# Substitutions in a nanobody against a bacterial HicB-like antitoxin domain protein

Target, a bacterial protein containing a HicB-like toxin-antitoxin system antitoxin domain: MKNNSKQIYNYTVILEKEADGGYHAFCPVLKGCHSQGDSFEEAIENITEAIELYIESLRADNQSIPKEDLIVKPLSILA

Starting nanobody, numbered sequentially like the target: DVQLVESGGGLVQPGGSLRLSCAASESFSKTRAAAWYRQGPGEQRELVAVIFTGDKMIYADSVKGRFTISRDNAKNMVYLLMSNLRPEDTAVYYCNRRSGSPWGQGTQVTVSS

Co-folded model of the target and the binder:
Amino acid sequence: MKNNSKQIYNYTVILEKEADGGYHAFCPVLKGCHSQGDSFEEAIENITEAIELYIESLRADNQSIPKEDLIVKPLSILA
Amino acid sequence: DVQLVESGGGLVQPGGSLRLSCAASESFSKTRAAAWYRQGPGEQRELVAVIFTGDKMIYADSVKGRFTISRDNAKNMVYLLMSNLRPEDTAVYYCNRRSGSPWGQGTQVTVSS
Repeated sequence: MKNNSKQIYNYTVILEKEADGGYHAFCPVLKGCHSQGDSFEEAIENITEAIELYIESLRADNQSIPKEDLIVKPLSILA
Repeated sequence: DVQLVESGGGLVQPGGSLRLSCAASESFSKTRAAAWYRQGPGEQRELVAVIFTGDKMIYADSVKGRFTISRDNAKNMVYLLMSNLRPEDTAVYYCNRRSGSPWGQGTQVTVSS
């Protein structure tokens, strides 16, 4: 059966503020999946598009789509 | 919303080269991932190459080693350099940010002797 499926994928995105006020965004589980934006909202929109395209490329190459097995833990360090 | 316009297609002999261009109406190549797709006669549209802002590039197996995707952030352009072209590369080529976004008119590439 041909399946034009859309599935929900849950991925963590990390945003890094840039010196000039914009944001760099990336998805750690999808190696090389990066974007930028002038605002937080723009960066989120752009990384969302990039993730969709990355998944599309994995499907086109008959590769499995990675499940996220990631833990993010903020640490407080006295130095 | 960004508009993407493809250009640079044409008629070329087998073994030849072409460079396709993707021009954007507003800032694009620096901030967003981009891809080239193609659709041959009677075929479904297929992904050809992807470029991310972090310099990762992904190619379909059928074009690997012959095609190069690149960007020029100063000109806000994305390119597809096609080398060693074959008749099966004949298609309308599209640039897009993902298959879920609206498609432009594309640019025709015809490879024949």

All structures and outcomes here were computed, and none was measured in an assay.

## Round 1: T31D

In the binder's CDR1, T31 lay against target Q36, and their backbones shared a hydrogen bond. The T31D variant was predicted to bind far less tightly than the parent sequence and was dropped. It could not be placed reliably on the target, so contacts offered no explanation, although adding negative charge near an acidic surface may have been costly.

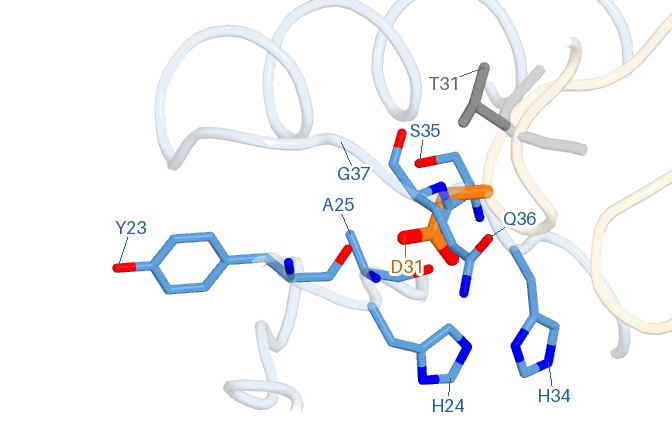
T31D overlaid on the parent's pose near target H34, S35 and Q36, with the old side chain gray, the new one orange and target residues blue. The close-ups each come from a single predicted structure, whose polar contacts are dashed; only those that persist from model to model count as bonds in the text.

## Round 2: K56F

K56, in CDR2, touched target G32 and Y54. The prediction for K56F was a gain in affinity, and the variant became the parent sequence. Phenylalanine kept both contacts and added target K31. A flat, uncharged ring probably suited this patch better than a flexible cation beside another lysine.

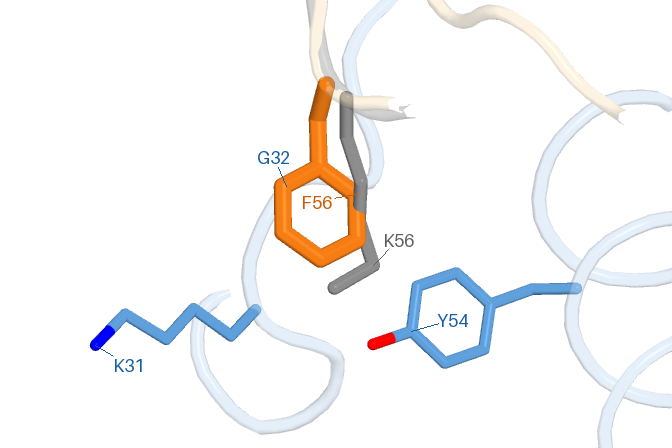
K56F with target K31, G32 and Y54.

## Round 3: G54T

G54, also in CDR2, had no lasting contact with the target. The G54T substitution reduced predicted affinity and was discarded. Threonine touched target H34 and hydrogen-bonded to the backbone of target G32, but binder T53 lost its bond to the target's S35 backbone. The loop may have needed glycine's conformational freedom.

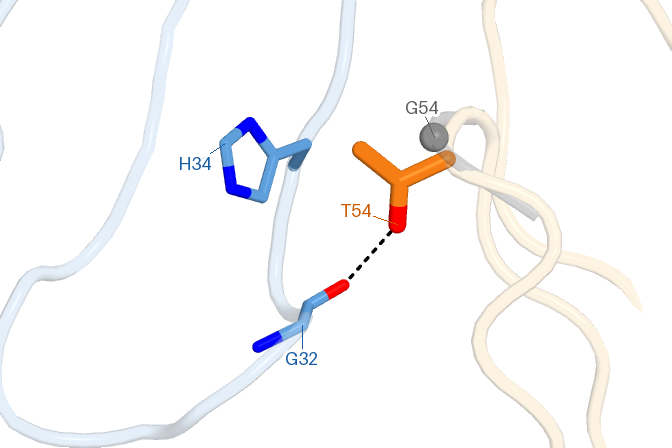
G54T with target G32 and H34.

## Round 4: S99R

S99, in CDR3, hydrogen-bonded to target E56 through both backbone and side chain. The S99R variant was modelled as a weaker binder, so the parent sequence stood. Arginine rested against target E49 without forming a salt bridge, while binder R97 lost its bridge to that glutamate and binder T53 lost two hydrogen bonds. In this setting, the new charge apparently failed to repay the lost polar contacts.

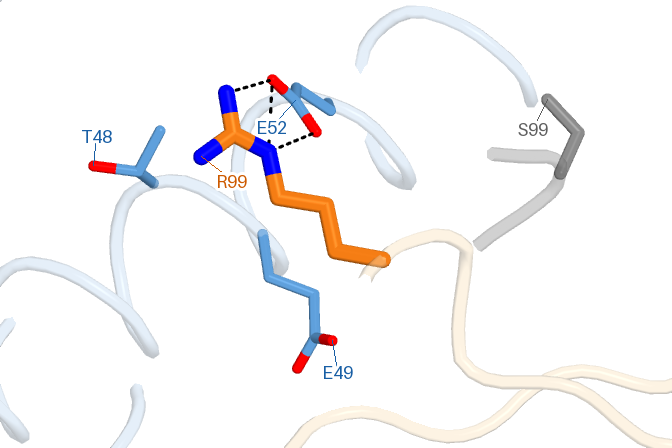
S99R near target E49 and E52, with the old binder overlaid on the new pose.

## Round 5: F56Y

Binder F56 sat against target K31, G32 and Y54. F56Y registered as a possible neutral change in computed affinity, and phenylalanine stayed. Tyrosine retained the K31 and G32 contacts but not the one with Y54. Either ring seemed acceptable, with no evident benefit from the hydroxyl.

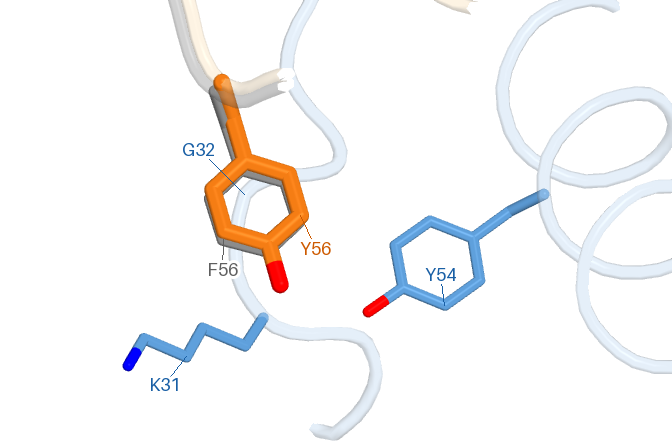
F56Y with target K31, G32 and Y54.

## Round 6: R32T

R32, in CDR1, touched target N46 and formed a salt bridge with target E49. The R32T substitution sharply reduced predicted affinity and was rejected. Threonine instead contacted target S35 and hydrogen-bonded to the target's H34 backbone, while binder T31 lost its backbone bond to target Q36. A short, neutral side chain could not supply the salt bridge, which probably helped hold the loop in place.

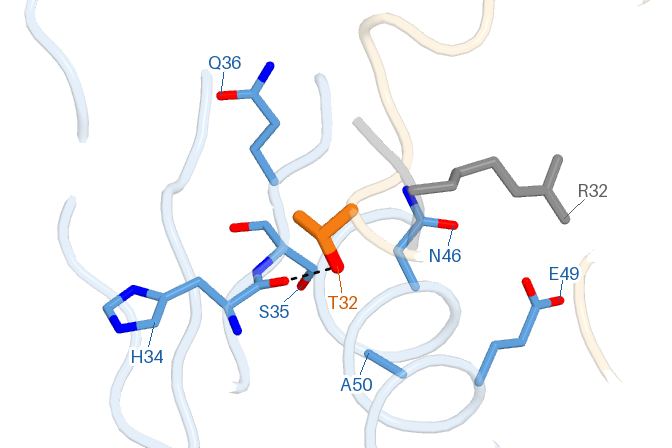
R32T with target H34, S35, N46 and E49.

## Round 7: I58R and S99R

I58, in CDR2, lay against target Y54 and S57, and binder S99 still hydrogen-bonded to target E56. The variant carrying I58R and S99R was predicted to bind more tightly and became the parent sequence.

R58 kept both contacts, reached target L58, hydrogen-bonded to target S57 and formed a salt bridge with target D61. R99 touched target E49, bonded to it through its own backbone and paired with target E52. Because S99R alone had been unfavorable in the same background, I58R apparently made the difference, either directly or by helping R99 settle. Arginine plausibly suited position 58 by combining a nonpolar stem with a charged tip.

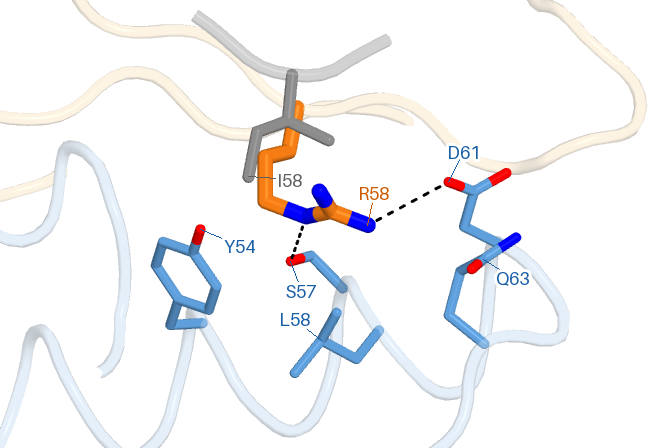
I58R with target Y54, S57, L58 and D61.

## Round 8: R98A

R98, in CDR3, touched target E52 and L53 and made salt bridges with target E52 and E56. For R98A, the calculation indicated little change in affinity, and the parent sequence was retained. Alanine touched only L53, and binder R99 also lost its bridge to target E52. These ion pairs evidently contributed little, perhaps because water competed well for the charges.

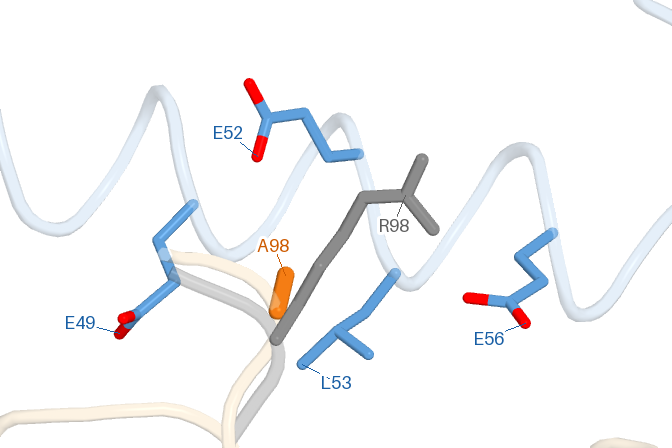
R98A with target E52, L53 and E56.

## Round 9: T53I and R98H

T53, in CDR2, lay along target H34, S35 and Q36, while binder R98 paired with target E52 and E56. Together, the T53I and R98H substitutions were neutral for predicted affinity and were not kept. Isoleucine covered the same three strand residues, and histidine touched only target E49. Similar branching may have let isoleucine stand in for threonine, though offsetting effects could not be excluded.

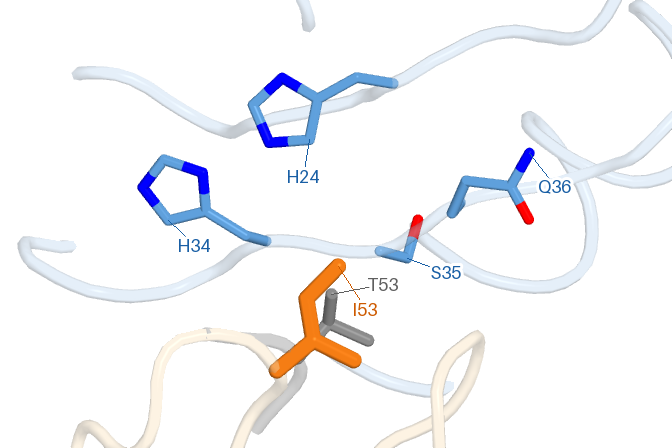
T53I with target H34, S35 and Q36.

## Round 10: R99K

Binder R99 touched target E49, hydrogen-bonded to it and made a salt bridge with target E52. The R99K variant was expected to bind about as tightly as the parent sequence, which stayed in place. Lysine only grazed the two glutamates, suggesting that close pairing with them was dispensable.

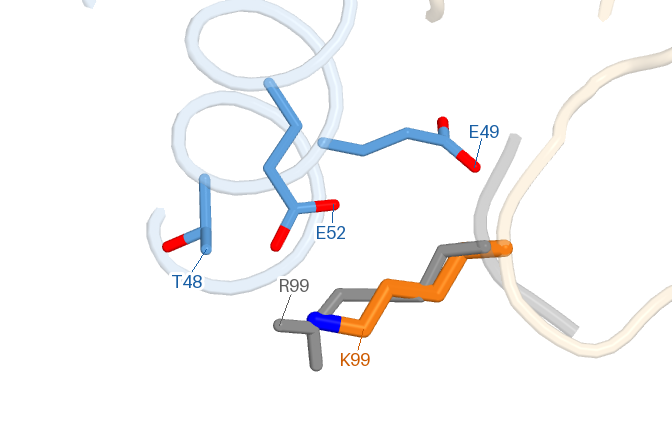
R99K with target E49 and E52.

## Round 11: V50L and F56L

In CDR2, V50 touched target L53, and F56 covered target K31, G32 and Y54. The prediction for V50L with F56L was a large loss of affinity, and both were dropped. L50 still met target L53, but L56 reached only target G32, and binder R58 lost contact with target L58. Loss of the ring or crowding at position 50 could have been responsible, and this pair did not distinguish them.

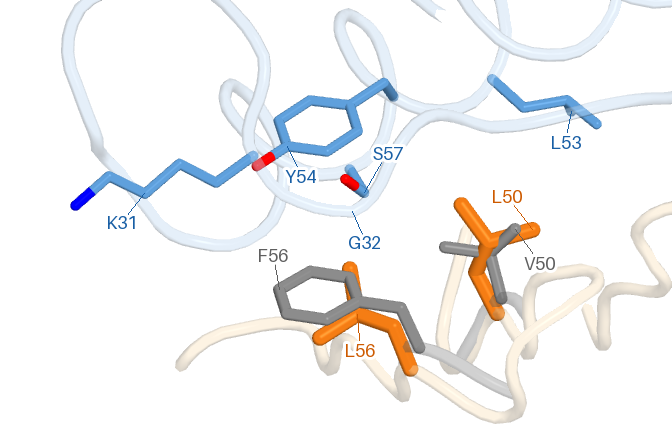
V50L and F56L with target K31, G32, L53 and Y54.

## Round 12: R99Q

The parent's R99 again engaged target E49 and E52. The R99Q substitution, which removed the charge, left modelled affinity about the same and was not adopted. Glutamine made no persistent contact, and binder R98 lost its close fit against target E52 and L53. With R58 present, position 99 apparently did not need a positive charge.

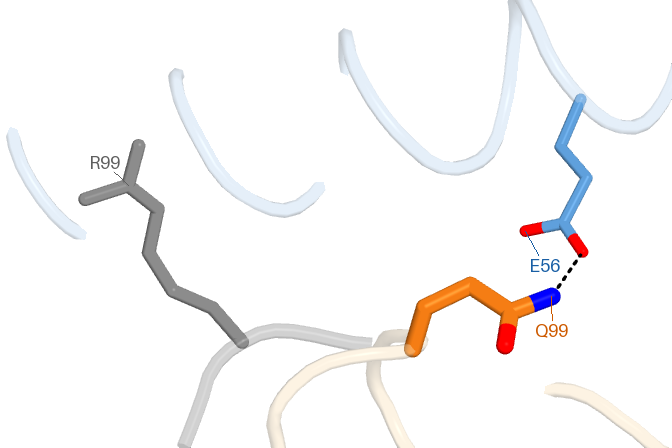
R99Q near target E56, with the old binder overlaid on the new pose.

## Round 13: F52L and F56A

Two CDR2 rings shared target Y54, with F52 also touching target C33 and A50, and F56 touching target K31 and G32. The variant with F52L and F56A was predicted to bind much less tightly and was set aside. L52 kept only Y54, A56 scarcely reached G32, and binder R58 lost its bridge to target D61. The smaller side chains probably left this patch poorly covered, although their individual costs remained unknown.

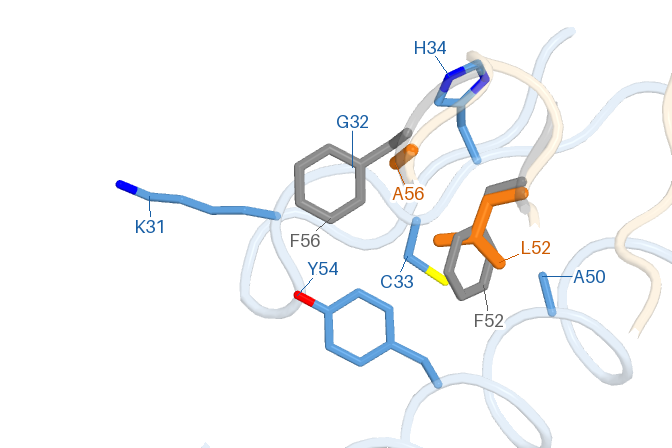
F52L and F56A with target K31, G32, C33, A50 and Y54.

## Round 14: R97G

R97, in CDR3, had begun with a salt bridge to target E49 but by now only brushed it. R97G came out as a possible neutral change in predicted affinity, and arginine stayed. Glycine had no steady contact, and binder R98 lost its bridge to target E52. Both arginines seemed peripheral in this parent sequence.

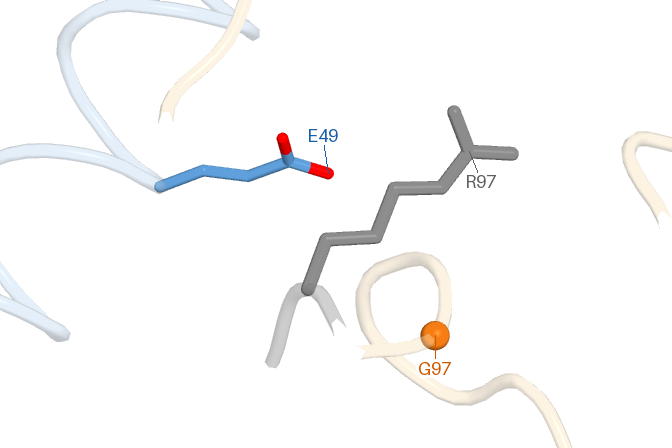
R97G with target E49.

## Round 15: R32S and R98F

Binder R32 touched target N46 and paired with target E49, while binder R98 paired with target E52 and E56. The R32S and R98F substitutions together lowered predicted affinity and were discarded. S32 touched target S35 and N46, F98 touched target E49 and L53, and binder T31 lost its hold on target Q36. Earlier rounds made R32S the likelier cause, since position 98 had tolerated change and position 32 had not, but neither substitution was tested alone.

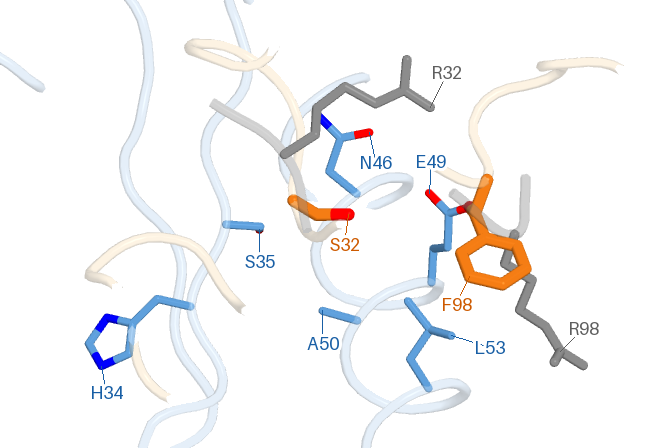
R32S and R98F near target S35, N46, E49 and L53, with the old binder overlaid on the new pose.

## Round 16: V50W

Binder V50 made a compact nonpolar contact with target L53. The V50W variant was computed to bind far less tightly than the parent sequence and was not retained. Tryptophan touched target L53, Y54 and S57 and hydrogen-bonded to S57, but binder R58 no longer lay against the latter two. The bulky ring probably displaced a more useful neighbor, so its extra contacts were misleading.

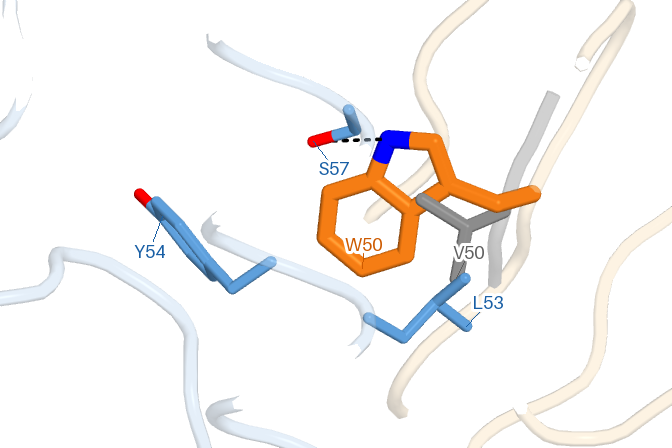
V50W with target L53, Y54 and S57.

## Round 17: A33Q

A33, in CDR1, touched only target A50. The prediction for A33Q was an affinity gain, and the substitution was carried forward. Glutamine lay against target A50 and L53 and hydrogen-bonded to target S35, E49 and the N46 backbone. Nearby, binder S29 gained a hydrogen bond to target D38, and binder K30 engaged target E18 and the G21 backbone. The longer side chain probably filled spare room, its amide linking the target's strand and helix.

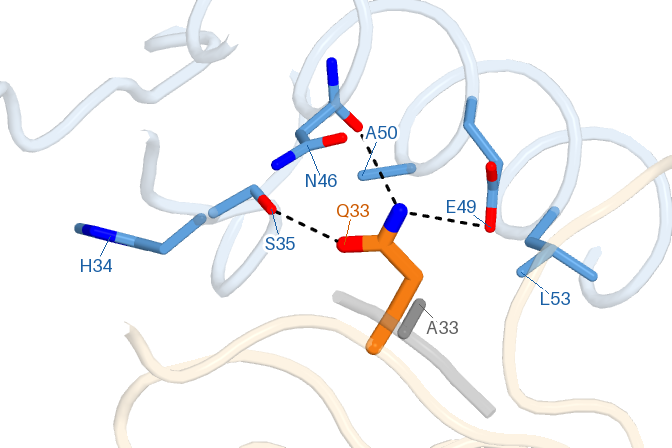
A33Q with target S35, N46, E49, A50 and L53.

## What the predictions favored for this target

The best design carried A33Q, K56F, I58R and S99R, had a confidently modelled interface and was predicted to bind far more tightly than the starting nanobody.

Final sequence: DVQLVESGGGLVQPGGSLRLSCAASESFSKTRQAAWYRQGPGEQRELVAVIFTGDFMRYADSVKGRFTISRDNAKNMVYLLMSNLRPEDTAVYYCNRRRGSPWGQGTQVTVSS

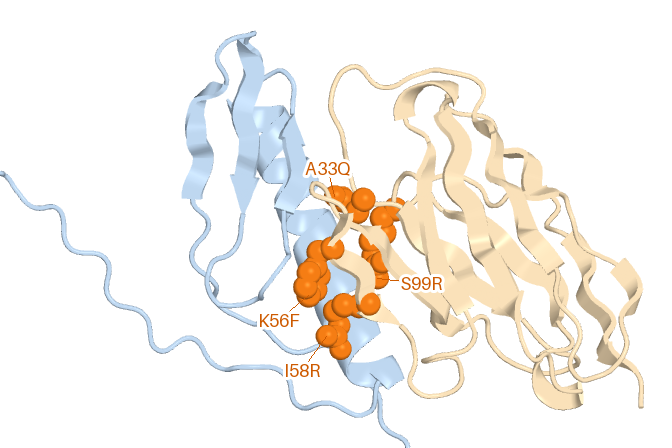
The final complex, with the target pale blue, the binder pale orange and side chains that differ from the start shown as orange spheres.

The predictions favored an interface carried by CDR1 and CDR2. In CDR1, they favored threonine at 31 beside target Q36, arginine at 32 to pair with target E49, and glutamine at 33 to bond with target S35, N46 and E49. In CDR2, they favored a compact valine at 50 against target L53, phenylalanine or tyrosine at 56 over target K31 and G32, and arginine at 58 reaching along the helix to target D61. F52 also appeared worth keeping, although it was never changed alone.

CDR3 positions 97 to 99 tolerated the loss of individual arginines once R58 was present, so their salt bridges seemed secondary. The predictions argued against aspartate at 31, short side chains at 32, threonine in place of G54, bulk at 50 and shrinking both CDR2 rings together. New contacts were a poor guide when they came at the expense of a neighbor's hold on the target.